Target, a type II toxin-antitoxin system death-on-curing family toxin from Thermoactinomycetaceae: MGRDIRYLTVSEIVEIHMMIMRDYGEGEQAGVMFPDRLESASERPKAVFFEKELYPTIWDKAACLLQSIIQEHIFHNGNKRTGLACMEIFLMLNGYQFRMRNGDTEEFIVNIAMSSEYKGKEGVSNMSQVIQSFTIPISLNR

Starting binder, a 113-residue nanobody: DVQLVESGGGLVQPGGSLRLSCAASESIFRSRLMAWYRQGPGEQRELVAVIHRIGFALYADSVKGRFTISRDNAKNMVYLLMSNLRPEDTAVYYCNRDEDDPWGQGTQVTVSS

In silico complex, binder last:
């Protein structure tokens, strides 16, 4: 089905962050640390250069959103868990669910923050492959 | 181990309201997504609403504005509040985390004058 992509807005990303900090924050400071980086992260999945999308697949878009939130230190705290939730909800809004075991997910998210393998544009490509391999469609019943 | 138990269905007049409940085991409920599906007579099962573990929800166009999904993570419960019900909402309603997992018995909703 050729459907338009549903992107997260800045306000939706902040809402997700506040939900995460309420449930998992344990007294740590919530909120936006760098508003300009938040704005950039929300727009990056839509990026076009010479009329071509830089992040053409849903997996590429999910990956670049996740990379931006984790690596750019957008929030005072909770960047890893906020990034994960934003990626999961972005996929959900576009008809997919991310299904990876919790321990493997934690390792993946930590590696995004720390490993050179997940830096830059090549890092987005590497993340996109992982995300695609662990994502399944939400609907279609028997 | 684990069961999904749907409840709260019944016979209601058009325009009425019902609140469905889903009790799930802790292992199923820890999933990132929980959803309500429905299957009308002679129809395929269709997704009605889905909710992320942090509370963010998505709805089928046919129920948007009339249905509200919610979850109580402390009680391992998912709910579907259905308002302004129509005859075409008549179906067996199921909750599940994944269409590939075993289904519960469902709960019948019948909207009839």
């Amino acid at each position: 089905m050729g459907r338009d992509i549903r992107y997260l807005t800045v306000s939706e990303i902040v809402e997700i962050h506040m939900m995460i900090m309420r449930d998992y924050g344990e007294g740590e400071q919530a909120g936006v640390m760098f508003p300009d980086r938040l704005e950039s992260a929300s727009e990056r999945p839509k990026a076009v250069f010479f009329e071509k999308e830089l992040y053409p697949t849903i997996w590429d878009k999910a990956a670049c959103l996740l990379q931006s939130i984790i690596q750019e230190h957008i929030f005072h705290n909770g960047n890893k868990r906020t990034g994960l939730a934003c990626m999961e909800i972005f996929l959900m809004l576009n008809g997919y669910q991310f299904r990876m075991r919790n321990g493997d997910t934690e390792e993946f998210i930590v590696n995004i923050a720390m490993s050179s393998e997940y830096k830059g544009k090549e890092g987005v490509s590497n993340m996109s492959q992982v995300i695609q391999s662990f994502t399944i469609p939400i609907s279609l019943n028997r | 181990d684990v069961q999904l138990v749907e409840s709260g269905g019944g016979l209601v007049q058009p325009g009425g309201s019902l609140r469905l409940s889903c009790a799930a085991s802790e292992s199923i409920f820890r999933s990132r997504l929980m959803a309500w599906y429905r299957q009308g007579p002679g129809e395929q099962r269709e997704l009605v609403a889905v909710i992320h573990r942090i509370g963010f929800a998505l709805y089928a166009d046919s129920v948007k504005g009339r249905f509200t999904i919610s979850r109580d993570n402390a009680k391992n419960m998912v709910y579907l509040l259905m308002s302004n019900l129509r005859p075409e909402d008549t179906a067996v309603y199921y909750c599940n985390r994944d269409e590939d997992d075993p289904w519960g018995q469902g709960t019948q909703v019948t909207v009839s004058s």

Residues are numbered sequentially along each chain, not by an antibody scheme. All structures and binding changes here are computational predictions, not experimental observations.

The site centred on a greasy helical surface of the target, formed by Ile16, Met19, Ile89, Met92 and Leu93, with acidic Glu88 alongside and a nearby strand carrying Gln97 and Arg99. The nanobody's CDR2 covered the helices, CDR1 reached from Glu88 to the strand, and CDR3 met the target's Arg99. Each mutant was made from the best design so far, its parent.

## Mutant 1: L33V and F56M

In the starting binder, Leu33 of CDR1 lay against the target's Met92 and Gln97, and Phe56 of CDR2 against its Ile89 and Leu93. Introducing L33V and F56M decreased the predicted affinity. No reliable complex emerged, so the new contacts were unknown. Both side chains remained hydrophobic, which suggested that reach or shape mattered too.

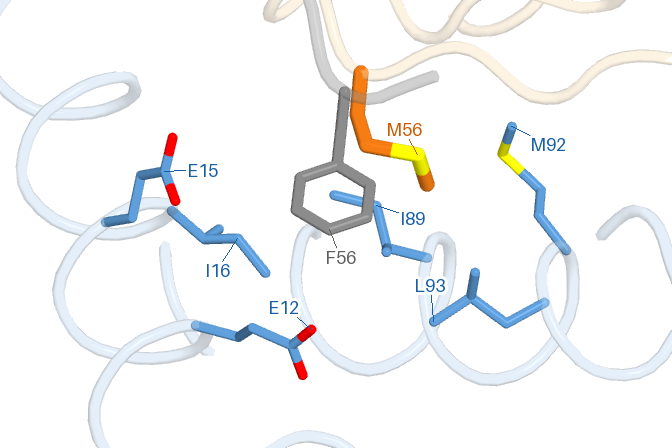
F56M near the target's Ile16, Ile89 and Leu93, with the old side chain gray, the new one orange and target residues blue. Only one of the repeated predictions is pictured each time, with dashes for its possible hydrogen bonds; a bond that most other predictions lack is treated as absent in the text.

## Mutant 2: H52K and I54W

Within CDR2, His52 hydrogen-bonded to the target's Glu88 and touched Ile89 and Met92, while Ile54 nestled among its Ile16, Met19 and Ile89. The H52K/I54W mutant was predicted to bind much worse, and could not be placed with confidence. Lysine might have lacked histidine's flat packing face, or tryptophan might have been too bulky.

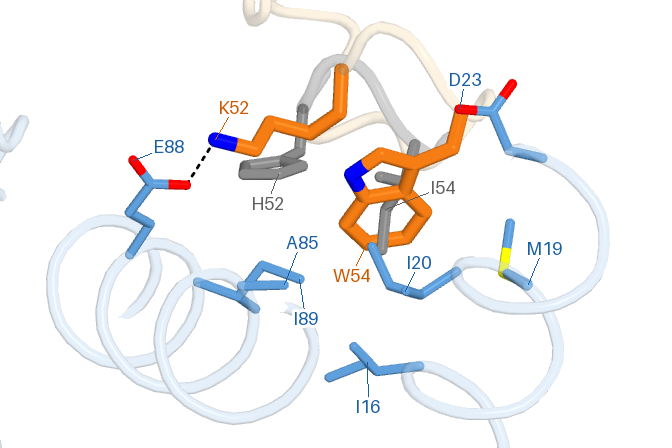
I54W and H52K near the target's Ile16, Met19, Glu88 and Ile89.

## Mutant 3: I54N and D98Y

Binder Ile54 sat on that same hydrophobic cluster, and Asp98 of CDR3 formed a salt bridge with the target's Arg99. With I54N and D98Y swapped in, the nanobody ended up a far weaker binder in the model. Its placement was uncertain. An amide would probably be a poor partner for the cluster, though the tyrosine could equally have been responsible.

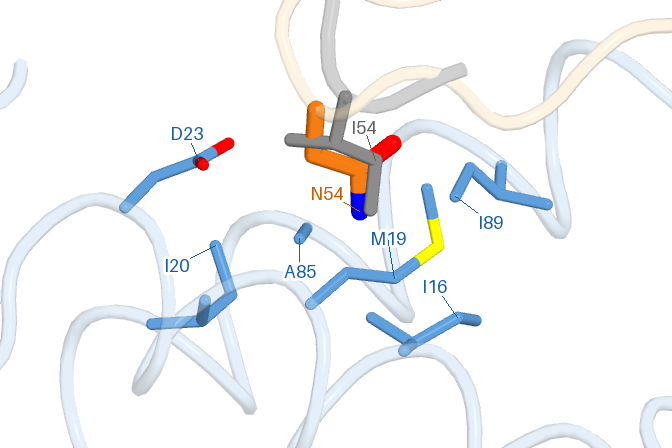
I54N near the target's Ile16, Met19, Ile20 and Ile89.

## Mutant 4: R53P and F56D

Binder Arg53 made a salt bridge with the target's Glu88, while Phe56 covered target Ile89 and Leu93. The R53P/F56D mutant's predicted engagement faded sharply, leaving no trustworthy binding mode. Proline may have distorted CDR2, and aspartate would have put a charge against nonpolar side chains.

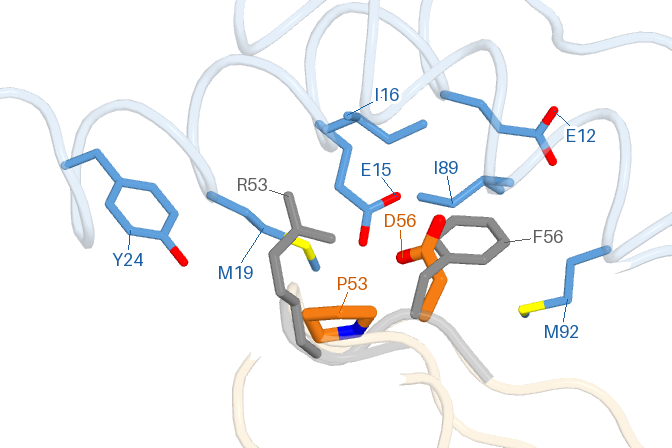
F56D and R53P, laid onto the parent's pose, near the target's Ile16, Tyr24 and Ile89.

## Mutant 5: L58F and D98W

Leu58 of CDR2 rested on the target's Met92, and binder Asp98 paired with target Arg99. Compared with the parent, L58F with D98W was predicted to reduce affinity greatly. There was no dependable structure to inspect, but either large ring might have caused crowding. The starting design remained the parent.

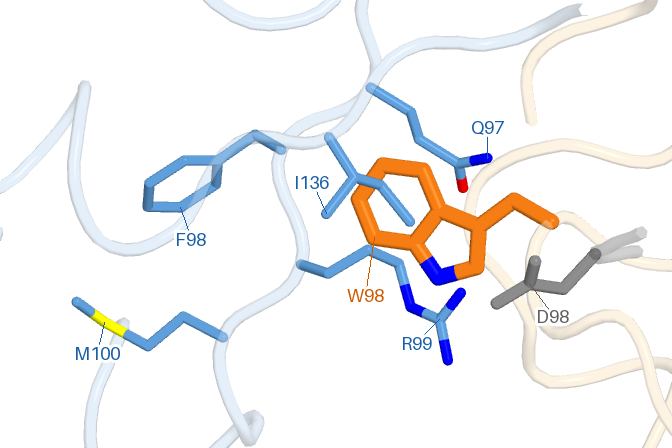
D98W, laid onto the parent's pose, near the target's Gln97, Arg99 and Ile136.

## Mutant 6: F56I and D100N

The binder was changed by F56I, at the contact with target Ile89 and Leu93, and by D100N, at a CDR3 position with no persistent contact. What followed was a large enhancement of predicted binding, and both were carried forward.

Ile56 touched the target's Ile16 and Ile89, while Asn100 stayed off the interface. Binder Arg53 traded its salt bridge with target Glu88 for a hydrogen bond to Tyr24, and binder Asp61 made a backbone hydrogen bond with target Asn141. A compact, branched side chain plausibly fitted the helices better, although removing a charge could also have helped.

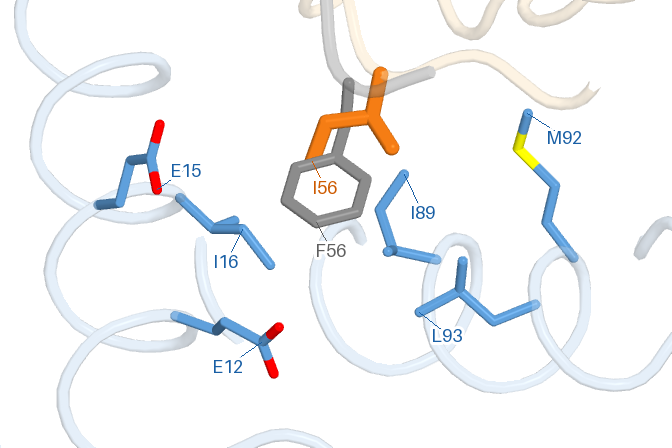
F56I near the target's Ile16, Ile89 and Leu93.

## Mutant 7: I51V and H52Y

Binder Ile51 only grazed the target's Met92, whereas His52 bonded to target Glu88 and lay against Ile89 and Met92. Introducing I51V and H52Y steeply decreased the predicted affinity, and the model found no convincing complex. As with lysine earlier, the replacement at 52 was longer than histidine and perhaps did not fit, though neither was tested alone.

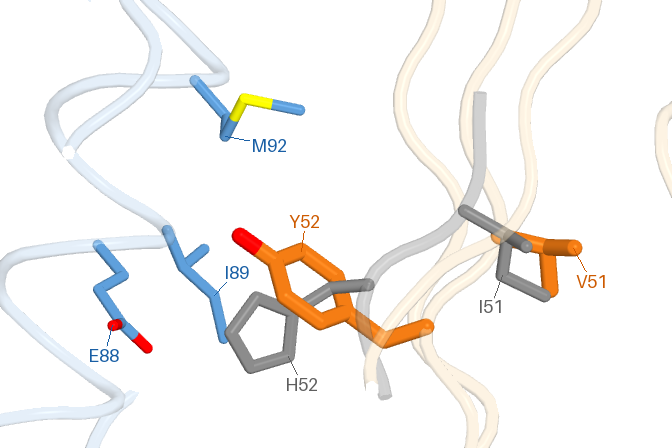
H52Y and I51V near the target's Glu88, Ile89 and Met92.

## Mutant 8: I56V and Y59F

Binder Ile56 touched the target's Ile16 and Ile89, and Tyr59 brushed its Leu140 and Arg142. The I56V/Y59F mutant was predicted to bind about as well as the parent, which was retained. Val56 kept only the Ile89 contact, and Phe59 still skimmed Leu140. A smaller β-branched residue apparently sufficed at 56, and the tyrosine hydroxyl seemed dispensable.

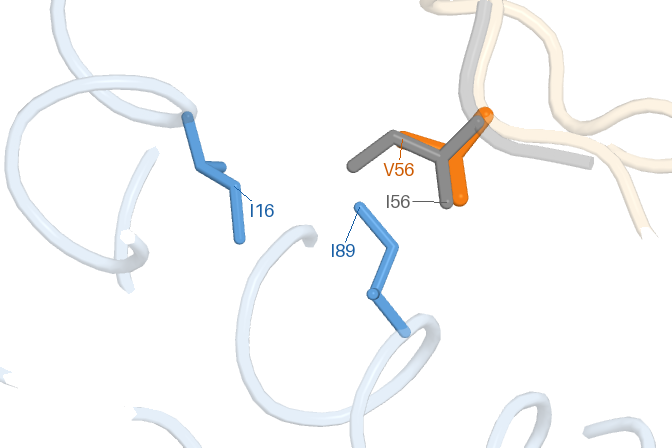
I56V near the target's Ile16 and Ile89.

## Mutant 9: L58D

In this parent, Leu58 contacted the target's Met92, Leu93 and Leu140. With L58D swapped in, the nanobody ended up a stronger binder by prediction and became the parent.

Asp58 still touched Leu93 and Leu140 and added a salt bridge to the target's Arg142, while binder Val50 took up packing against Met92. The position seemed to lie at the rim of the hydrophobic patch, where a carboxylate could reach a basic neighbour.

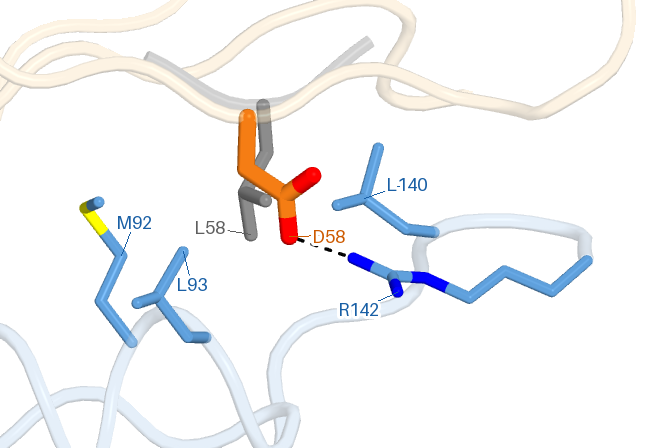
L58D near the target's Met92, Leu93, Leu140 and Arg142.

## Mutant 10: A57L and R97W

Binder Ala57 lightly touched the target's Met92 and Leu93. Arg97 of CDR3 made a backbone hydrogen bond to target Gln97, but sat near the similarly charged target Arg99. The A57L/R97W mutant's modelled engagement fell steeply.

Trp97 kept the backbone bond, Leu57 just reached Met92, and binder Arg32 gained hydrogen bonds to the target's Met100 backbone, Asn102 and Thr105. These contacts did not explain the loss, though added bulk may have.

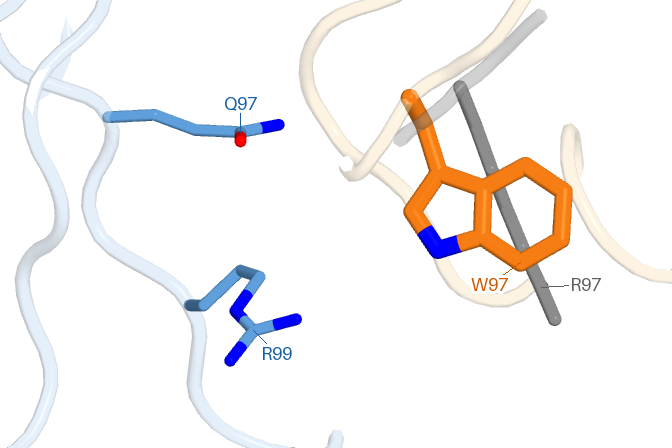
R97W near the target's Gln97 and Arg99.

## Mutant 11: R97M and D101S

Binder Arg97 still bonded to target Gln97 and faced target Arg99, which binder Asp101 also grazed. Relative to the parent, R97M with D101S was predicted to enhance affinity greatly, and both were kept.

Met97 preserved the backbone bond, Ser101 had no lasting contact, and the nanobody shifted on the target. Its Arg32 moved from target Glu88 to Arg99, its Tyr37 hydrogen-bonded to the backbone of target Ile138, and its Leu47 left target Leu140. Methionine may have relieved repulsion without tryptophan's bulk, but the serine and the shift could share the credit.

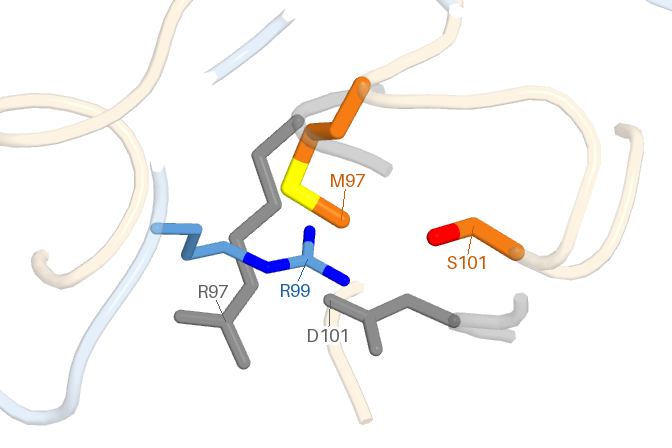
R97M and D101S near the target's Arg99.

## Mutant 12: I51T and D58F

In the shifted complex, binder Asp58 touched only the target's Leu93, and Ile51 still grazed its Met92. The binder was changed by I51T and D58F, and a severe impairment of predicted binding followed.

Both replacements kept those contacts. Binder Arg45 and Trp103 picked up target Leu140, but Ile54 lost target Ile20 and binder Glu99 lost target Ser139. Losing the carboxylate may have mattered, or threonine may have unsettled CDR2.

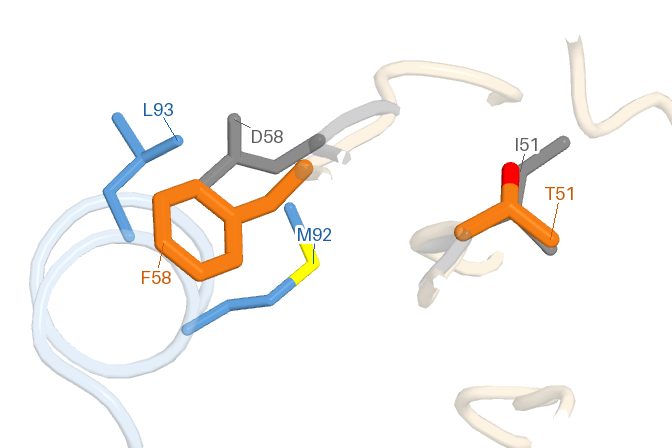
D58F and I51T near the target's Met92 and Leu93.

## Mutant 13: V50F and D58K

Binder Val50 lay against the target's Met92 and Ile138, and Asp58 against its Leu93. Introducing V50F and D58K greatly decreased the computed affinity.

Phe50 touched Met92 and Leu140, and Lys58 both contacted Leu93 and hydrogen-bonded to its backbone, but binder Ile54 again lost target Ile20. The ring may have pried CDR2 from the helices, or the reversed charge may have been unwelcome.

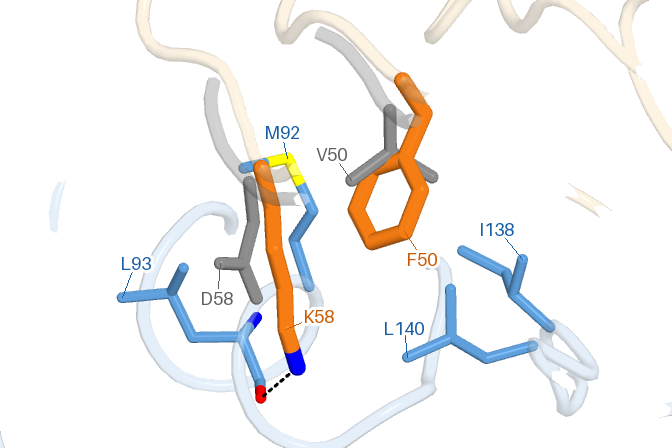
V50F and D58K near the target's Met92, Leu93, Ile138 and Leu140.

## Mutant 14: R32Y

Arg32 of CDR1 now lay against the target's Arg99, despite their shared charge. The R32Y mutant was predicted to bind about the same, so the parent stayed. Tyr32 also rested on Arg99, suggesting that packing there did not require an arginine and that the repulsion cost little.

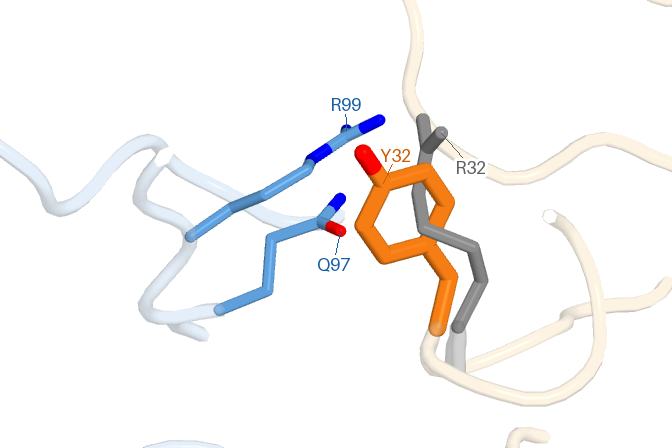
R32Y near the target's Gln97 and Arg99.

## Mutant 15: F29M and D98I

Phe29 of CDR1 had no stable target contact, while Asp98 bridged to the target's Arg99 and touched its Ile136. With F29M and D98I swapped in, the nanobody ended up a stronger predicted binder, and both were carried forward.

Met29 stayed clear of the target, and Ile98 settled against its Gln97 and Ile138. Binder Glu99 left target Ser139 and took over the Arg99 salt bridge and Ile136 contact, while binder Trp103 reached target Arg142. Isoleucine probably added packing where the earlier aromatics were too large, though F29M might have contributed indirectly.

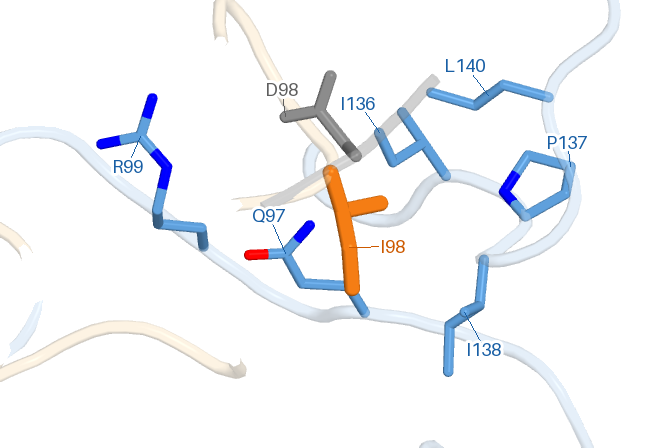
D98I near the target's Gln97, Arg99, Ile136 and Ile138.

## Mutant 16: L33D and I56L

Binder Leu33 spanned the target's Met92, Gln97 and Ile138, and Ile56 touched its Met19 and Ile89. The L33D/I56L mutant's predicted engagement faded.

Asp33 only brushed Gln97 and Leu56 kept just Ile89, although binder Glu99 gained a backbone hydrogen bond to target Gln97. Since valine at 56 had been tolerated with that same lone contact, lost packing at 33 seemed the likelier cause.

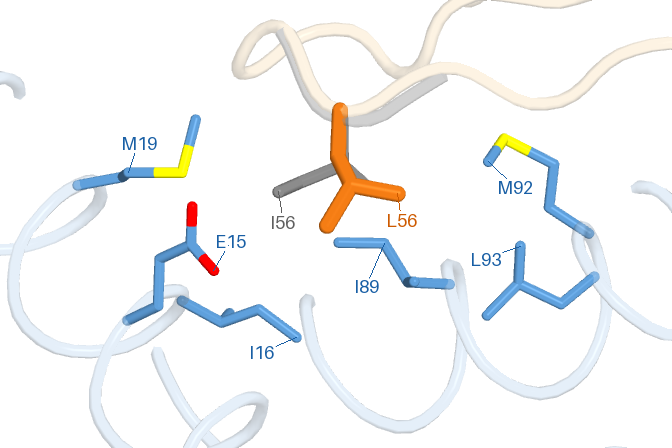
I56L near the target's Met19 and Ile89.

## Mutant 17: D58N

Binder Asp58 still contacted only the target's Leu93. Compared with the parent, D58N was predicted to reduce affinity sharply.

Asn58 kept that contact. Binder Arg32 swung from target Arg99 back to Glu88 and the Met100 backbone, while Arg53 lost its salt bridge with Glu88. The two side chains are nearly the same size, so the negative charge appeared important, although the parent showed no salt bridge at 58 to explain why.

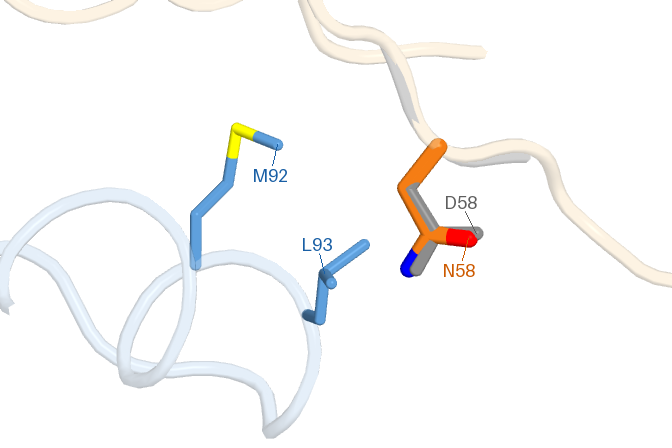
D58N near the target's Met92 and Leu93.

## What the target wants

The best design was mutant 15, carrying F29M, F56I, L58D, R97M, D98I, D100N and D101S. It had a confidently modelled interface and was predicted to bind far better than the start.

Final sequence: DVQLVESGGGLVQPGGSLRLSCAASESIMRSRLMAWYRQGPGEQRELVAVIHRIGIADYADSVKGRFTISRDNAKNMVYLLMSNLRPEDTAVYYCNMIENSPWGQGTQVTVSS

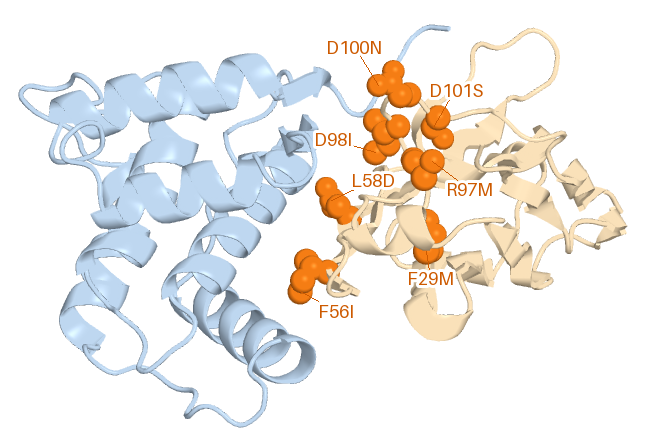
The final complex, with the target pale blue, the binder pale orange and side chains that differ from the start as orange spheres.

The predictions favored modest hydrophobic side chains over the target's helices: binder Ile54 on Ile16, Met19, Ile20 and Ile89, isoleucine or valine at 56, and Leu33 and Val50 on Met92. Target Glu88 was served by a hydrogen bond from binder His52 and a salt bridge from Arg53. The clearest preference, supported by two single substitutions, was aspartate at binder position 58.

Along the target's strand and tail, the predictions favored uncharged Met97 and Ile98 in CDR3, with binder Glu99 pairing with target Arg99 and framework Tyr37 and Leu47 holding target Ile138. Binder position 32 accepted arginine or tyrosine.

They argued against removing the charge at 58. More tentatively, because these substitutions came in pairs, they disfavored large aromatics at binder positions 50, 52, 54, 97 and 98, and polar or charged residues at 33, 54 and 56.